Fitting a nanobody to a bacterial PIN domain protein

How do you grip a surface that mixes oil with charge? The site on this bacterial PIN domain-containing protein is mostly helical, with leucines, valines and aromatic rings lying among acidic side chains and a loop arginine. A binder has to cover the greasy parts without cutting charged groups off from water and leaving them unpaired.

The target sequence: MDFSKKITIIDTNVVLRYLLRDHEEFYLEAEALFDKAFSGKSKIFLFDTVIAEVVYVLSGLYKVKRQEIAQVLTELLKAKGIITIDKDILLDALKIFAEKNLDFVDSLLCAYGRKYQVISFDKKVKKCVQEIHTKDK

The starting nanobody: QVQLVETGGGLVQPGGSLKLSCAASGSLLSFIDMGWYRQAPGKQRELVATMTLLGKTNSEDSVKGRFTISRDNAKNTVYLQMNSLKPEDTAVYYCNARRLAGPGEDYWGQGTQVTVSS

A model of the two together, with the target as the first chain:
Amino acid sequence: MDFSKKITIIDTNVVLRYLLRDHEEFYLEAEALFDKAFSGKSKIFLFDTVIAEVVYVLSGLYKVKRQEIAQVLTELLKAKGIITIDKDILLDALKIFAEKNLDFVDSLLCAYGRKYQVISFDKKVKKCVQEIHTKDK
Amino acid sequence: QVQLVETGGGLVQPGGSLKLSCAASGSLLSFIDMGWYRQAPGKQRELVATMTLLGKTNSEDSVKGRFTISRDNAKNTVYLQMNSLKPEDTAVYYCNARRLAGPGEDYWGQGTQVTVSS
Repeated sequence: MDFSKKITIIDTNVVLRYLLRDHEEFYLEAEALFDKAFSGKSKIFLFDTVIAEVVYVLSGLYKVKRQEIAQVLTELLKAKGIITIDKDILLDALKIFAEKNLDFVDSLLCAYGRKYQVISFDKKVKKCVQEIHTKDK
Repeated sequence: QVQLVETGGGLVQPGGSLKLSCAASGSLLSFIDMGWYRQAPGKQRELVATMTLLGKTNSEDSVKGRFTISRDNAKNTVYLQMNSLKPEDTAVYYCNARRLAGPGEDYWGQGTQVTVSS
């Protein structure tokens, strides 16, 4: 097997065990997976929905501050070997989440407004998209 | 190029207290874990206490109840509060950090001397 081309897809719980270390055995397994990616021996793909679920769990169950969630996930997403559908959009969504009083899914919708037309019936999302367009000008 | 700088070491009588500080050159949220290690003369470096990214702590049995690891994220500083110090706690104390996202190298400070003697 050519390890330089191996892509591993992981679920929400793998990310959570790594970040929380609340289960030692699962933490060590997650650490080994991430270390391979960080060293260039593999790649880990993260769905936007996995990131959204991580944000939801950290903020709702573990009461982590939104700024800390955004900082931690930004560091993880910028790491070598971590791939996503559109990393720039996902990083923008985390910044919006930290700075504005929007949940993460709404922050992600707003971030997509930089590249696509976003249609929403939610006033907060509409306002966020308008603000993004005004600042980018 | 993370820099870790320990301070707070010194000479103290048995039963005394010291608080060590480890100042990081960047955010503590960039580390998956941080910890304190110590090395006594003629011995191997040993773990004393650790803290995970989101603040879960652990102390080794030999210091449990006497040493407490804590942090101040606003100051990018990790602390080791050492109480009820004993002569066997005499060592150079090192701060260690491992990055959240990067190759598996640890970062170490230069160390600070703690000496417990009558």

Every structure and binding outcome here comes from computation, not experiment. Residues are numbered sequentially along each chain, not by an antibody scheme. Each candidate changes the best design so far within its binding loops, CDR1, CDR2 and CDR3.

The first candidate puts leucine in place of Ile32, a CDR1 residue resting against the target's Tyr18. Predicted affinity, with the starting design as reference, decreases. Leucine finds no steady contact with the target. The two side chains are isomers, so the position of the branch probably matters, and Ile32 stays.

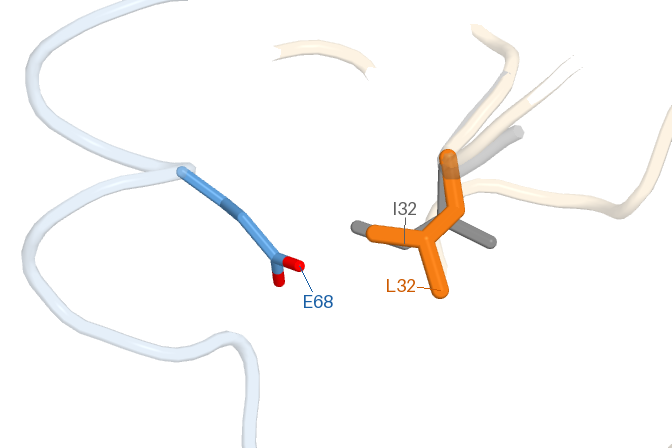
Leucine in place of Ile32, shown with target Glu68, with the old side chain gray, the new one orange and the target residue blue. Each close-up shows one of several predicted models, with close polar atoms joined by dashes; a bond that most other predictions lack is treated as absent in the text.

Next comes tyrosine in place of Ala101, which sits in CDR3 against the target's Phe38 and Ala79. The modelled hold on the target loosens greatly. The nanobody can no longer be placed reliably, perhaps because a space that suits a methyl group cannot take a ring. Alanine is kept.

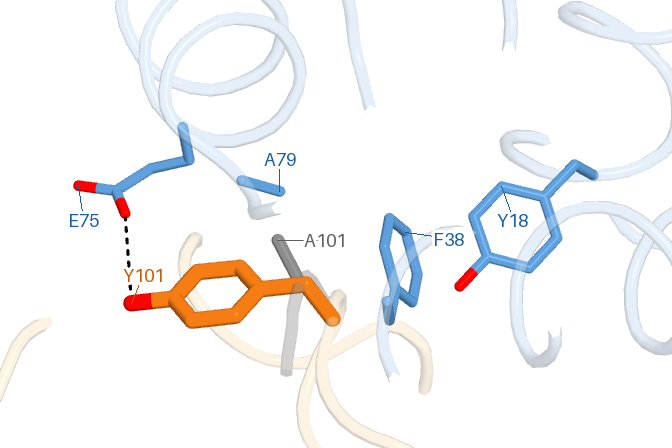
Tyrosine in place of Ala101, with target Tyr18, Phe38, Glu75 and Ala79.

In CDR2, tyrosine goes in place of Lys56, which hydrogen-bonds to the backbone of the target's Arg21. The computed call is far worse, and no trustworthy arrangement emerges. A stiff ring may be unable to reach that backbone as flexible lysine does, and lysine remains.

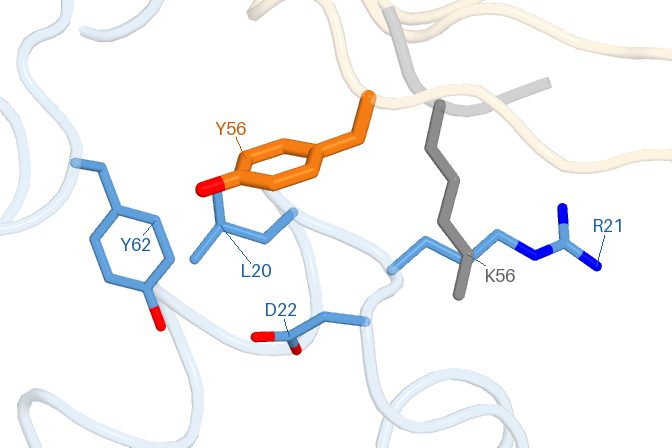
Tyrosine in place of Lys56, with target Leu20, Arg21, Asp22 and Tyr62.

Asparagine in place of Ser30 changes a CDR1 residue that only grazes the target's Glu75. Predicted affinity increases, making this the best design so far. Asparagine brushes the target's Gln71 as well as Glu75. An amide plausibly suits these polar neighbours, but such faint contacts do not really explain the gain.

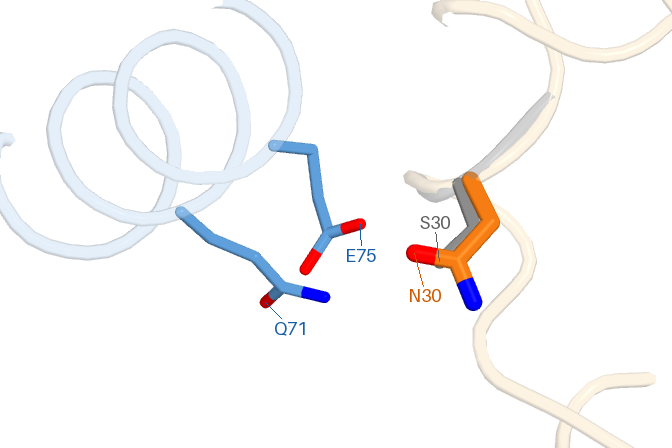
Asparagine in place of Ser30, with target Gln71 and Glu75.

With Asn30 carried forward, glutamine goes in place of Pro103, a CDR3 residue in light contact with the target's Phe38. The expected grip loosens sharply, and the binding geometry becomes uncertain. Proline restricts the backbone, so it may help keep the loop in shape. It stays.

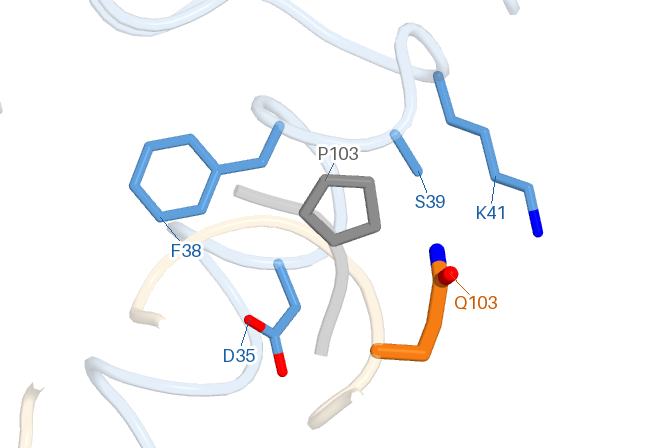
Glutamine in place of Pro103, with target Asp35, Phe38, Ser39 and Lys41.

The next candidate pairs phenylalanine in place of Leu53 with alanine in place of Gly102. The CDR2 leucine leans on the target's Val72, while the CDR3 glycine skims its Asp35 and Phe38. The prediction is far worse, and neither substitution is kept. The new ring meets the target's Tyr18, Leu19 and Val72, and the residue gains a backbone hydrogen bond to Glu75, while Ala102 has no lasting contact. But the nanobody shifts, pulling its Ser27 off the target's Gln71 and its Leu29 off Glu68 and Gln71. Those losses may outweigh the gains, though either substitution could be responsible.

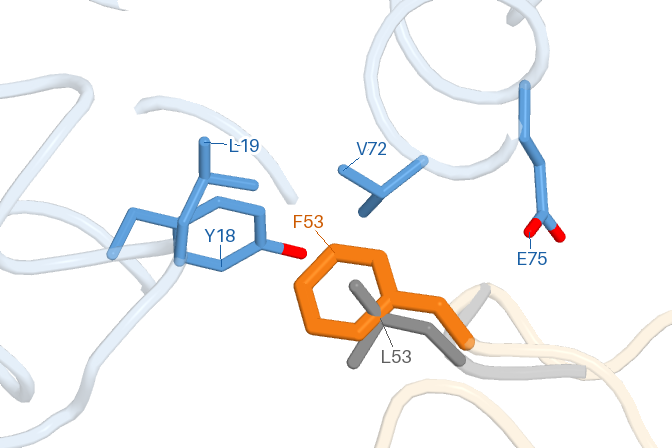
Phenylalanine in place of Leu53, with target Tyr18, Leu19, Val72 and Glu75.

Valine in place of Ser27 alters the CDR1 residue that hydrogen-bonds to the target's Gln71. Against the best design so far, predicted affinity falls steeply, with no dependable placement of the nanobody. Valine has no hydroxyl, so a lost hydrogen bond is a reasonable explanation. Serine is retained.

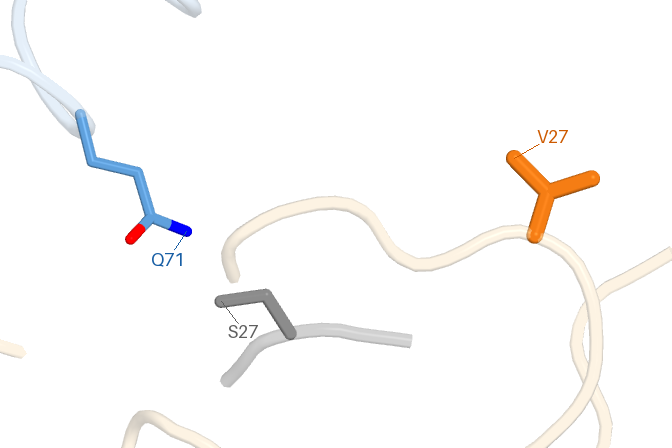
Valine in place of Ser27, with target Gln71.

Another candidate has aspartate in place of Leu53, the CDR2 residue lying against the target's Val72. The modelled hold becomes much looser, and the complex takes no clear form. Burying a carboxylate beside valine would mean shedding water without gaining a partner, which is the likely trouble. Leucine stays.

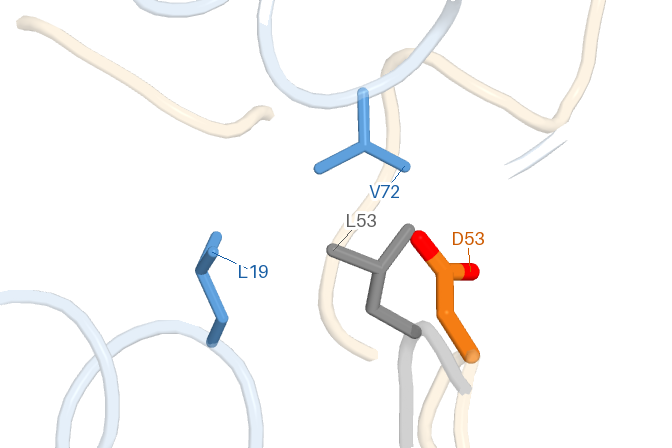
Aspartate in place of Leu53, with target Leu19 and Val72.

Glutamate in place of Thr52 comes together with tyrosine in place of Ala101. In the best design so far, the CDR2 threonine brushes the target's Leu20 and Arg21, and the alanine lightly meets its Phe38, Glu75, Leu76 and Ala79. The computed verdict is far worse, and the pair is dropped. The nanobody docks differently, with Tyr101 against the target's Leu20 and Tyr62, and Glu52 just reaching the target's Gln71. This fits the idea that tyrosine is too large for alanine's spot, although glutamate may contribute.

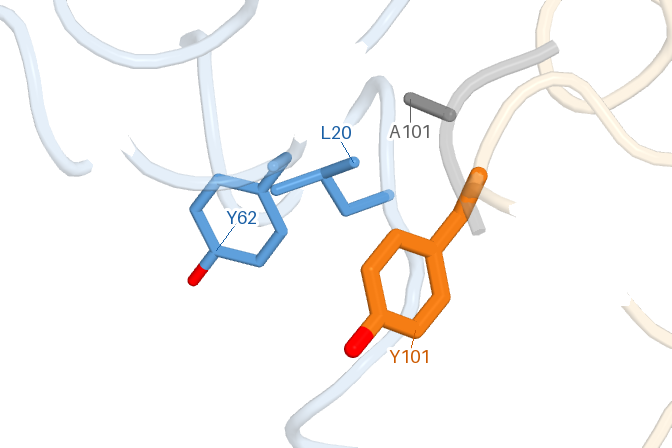
Tyrosine in place of Ala101, with target Leu20 and Tyr62.

Now leucine goes in place of both Ser27, the hydrogen-bond partner of the target's Gln71, and Gly102, at the fringe of the target's Asp35 and Phe38. Expected affinity drops a long way, and both original residues remain. The structure is too uncertain to show new contacts. Leucine, like valine, lacks serine's hydroxyl, and CDR3 may need glycine's small size or flexibility, but the effects cannot be separated.

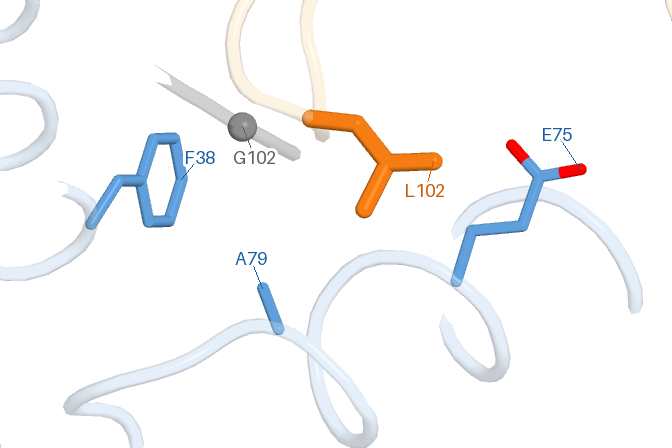
Leucine in place of Gly102, with target Phe38, Glu75 and Ala79.

Leucine in place of Thr52 is then combined with tyrosine in place of Pro103. Both old residues make only glancing contact, threonine with the target's Leu20 and Arg21 and proline with its Phe38. The predicted grip slackens greatly, leaving no reliable picture of the complex. Losing proline may again unsettle CDR3, though the leucine could share the blame. Neither is adopted.

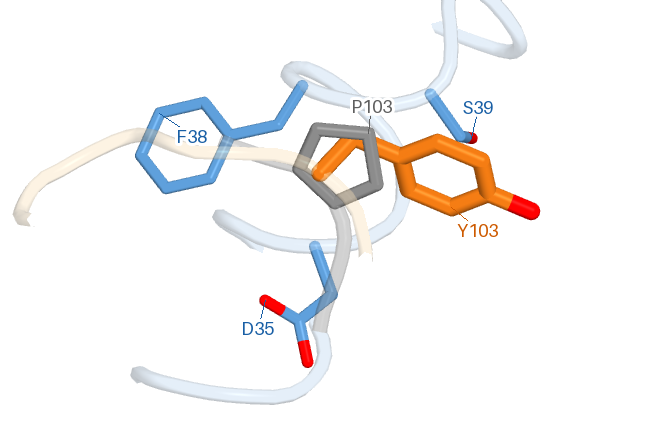
Tyrosine in place of Pro103, with target Asp35, Phe38 and Ser39.

Glycine in place of Leu29 changes a CDR1 residue nestled against the target's Glu68, Gln71 and Val72. The modelled result is far worse, and the nanobody's position is unresolved. Leucine can cover both valine and the carbon stems of polar side chains. Glycine removes that cover and frees the backbone, and either effect could be costly. Leu29 is kept.

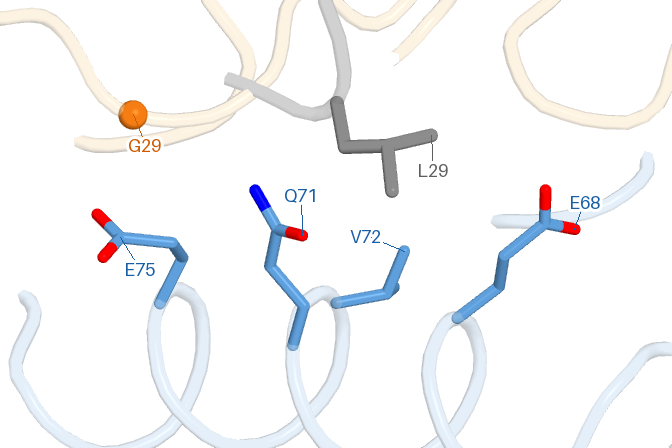
Glycine in place of Leu29, with target Glu68, Gln71, Val72 and Glu75.

Back in CDR2, phenylalanine goes in place of Leu54, which lies against the target's Leu20 and Val64. Predicted affinity rises, and this becomes the best design so far. The ring keeps Val64 and trades Leu20 for the target's Leu19, Leu58 and Val72, while the binder's Leu53 also settles against Leu19. A larger nonpolar side chain seems to fill this greasy patch more completely.

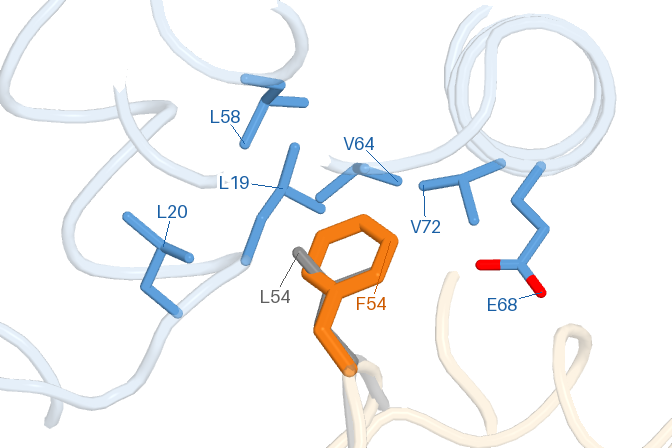
Phenylalanine in place of Leu54, with target Leu19, Leu20, Leu58, Val64, Glu68 and Val72.

Building on Phe54, a candidate has serine in place of Asn30 and leucine in place of Asp33, both in CDR1. The asparagine grazes the target's Gln71 and Glu75, and the aspartate forms a salt bridge with its Arg21. The computed hold tightens, and both substitutions are carried forward. The restored serine hydrogen-bonds to Glu75, while leucine only brushes Arg21. The new bond may help, and the salt bridge may have been worth little after the cost of taking its charges from water. Neither substitution can be credited alone, especially as asparagine earlier fared better than serine.

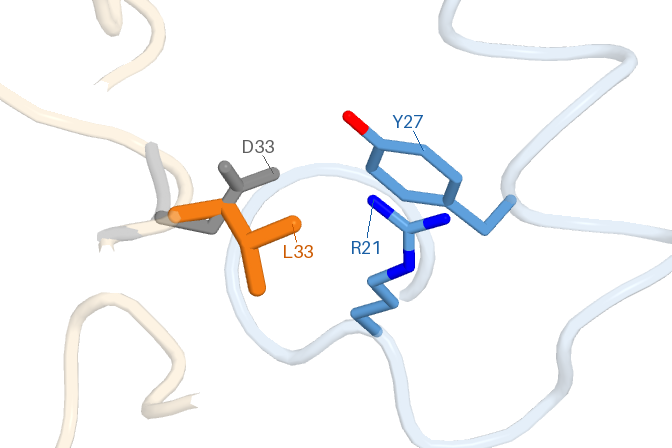
Leucine in place of Asp33, with target Arg21 and Tyr27.

Leucine in place of Thr52 returns, this time with methionine in place of Pro103. By now the threonine sits against the target's Arg21 and the proline against its Phe38. The predicted call is worse, and the pair is set aside. Both contacts survive, and methionine also reaches the target's Ser39. Elsewhere, the binder's Arg99 gains a salt bridge to the target's Glu75, and its Leu100 settles against the target's Tyr18 while the backbone hydrogen bond to that tyrosine passes from Leu100 to Ala101. The binder's Ile32 and Ala101 lose their contacts with the target's Tyr27 and Glu75, respectively. These mixed changes do not clearly explain the decline.

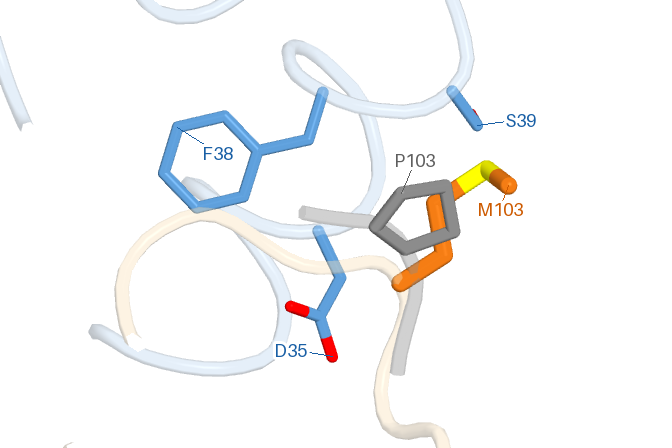
Methionine in place of Pro103, with target Asp35, Phe38 and Ser39.

The best design overall therefore has leucine in place of Asp33 and phenylalanine in place of Leu54, with position 30 back at serine. It is predicted to bind far better than the starting nanobody, and its interface is modelled with confidence.

Its sequence: QVQLVETGGGLVQPGGSLKLSCAASGSLLSFILMGWYRQAPGKQRELVATMTLFGKTNSEDSVKGRFTISRDNAKNTVYLQMNSLKPEDTAVYYCNARRLAGPGEDYWGQGTQVTVSS

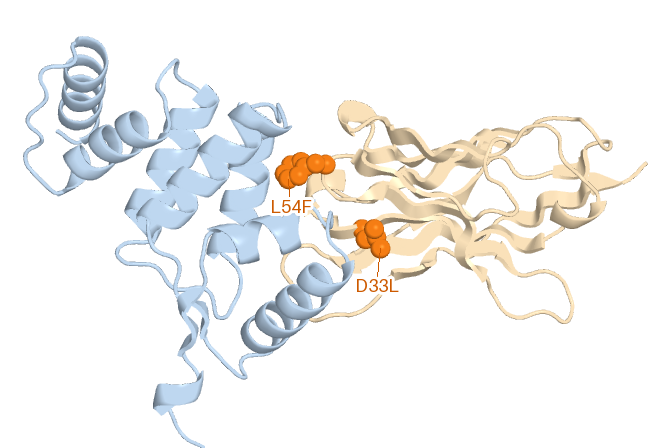
The whole final complex, with the target pale blue, the binder pale orange and the side chains that differ from the start as orange spheres.

So what does this target want? The predictions favor a nonpolar centre, with the binder's Leu29, Leu53, Phe54 and Leu100 gathered around the target's Val72. Position 54 benefits from an aromatic ring that reaches the target's Leu58 and Val64, while position 32 prefers isoleucine to leucine beside the target's Tyr18 and Tyr27.

Around that centre, the favored design offers polar partners: Ser27 for the target's Gln71, Ser30 for its Glu75, and Arg98 for its Glu31 and Asp35. The backbone of the binder's Leu100 also bonds to the target's Tyr18, though neither Arg98 nor Leu100 is tested by substitution. Position 30 accepts asparagine too, and a salt bridge from position 33 appears dispensable.

Near the target's Phe38, the predictions favor keeping the compact CDR3 run of Ala101, Gly102 and Pro103, although the glycine is only ever changed alongside another residue. They argue against a bulky ring at binder position 101, a negative charge at 53, a greasy side chain at 27, tyrosine at 56, and giving up either Leu29 or Pro103.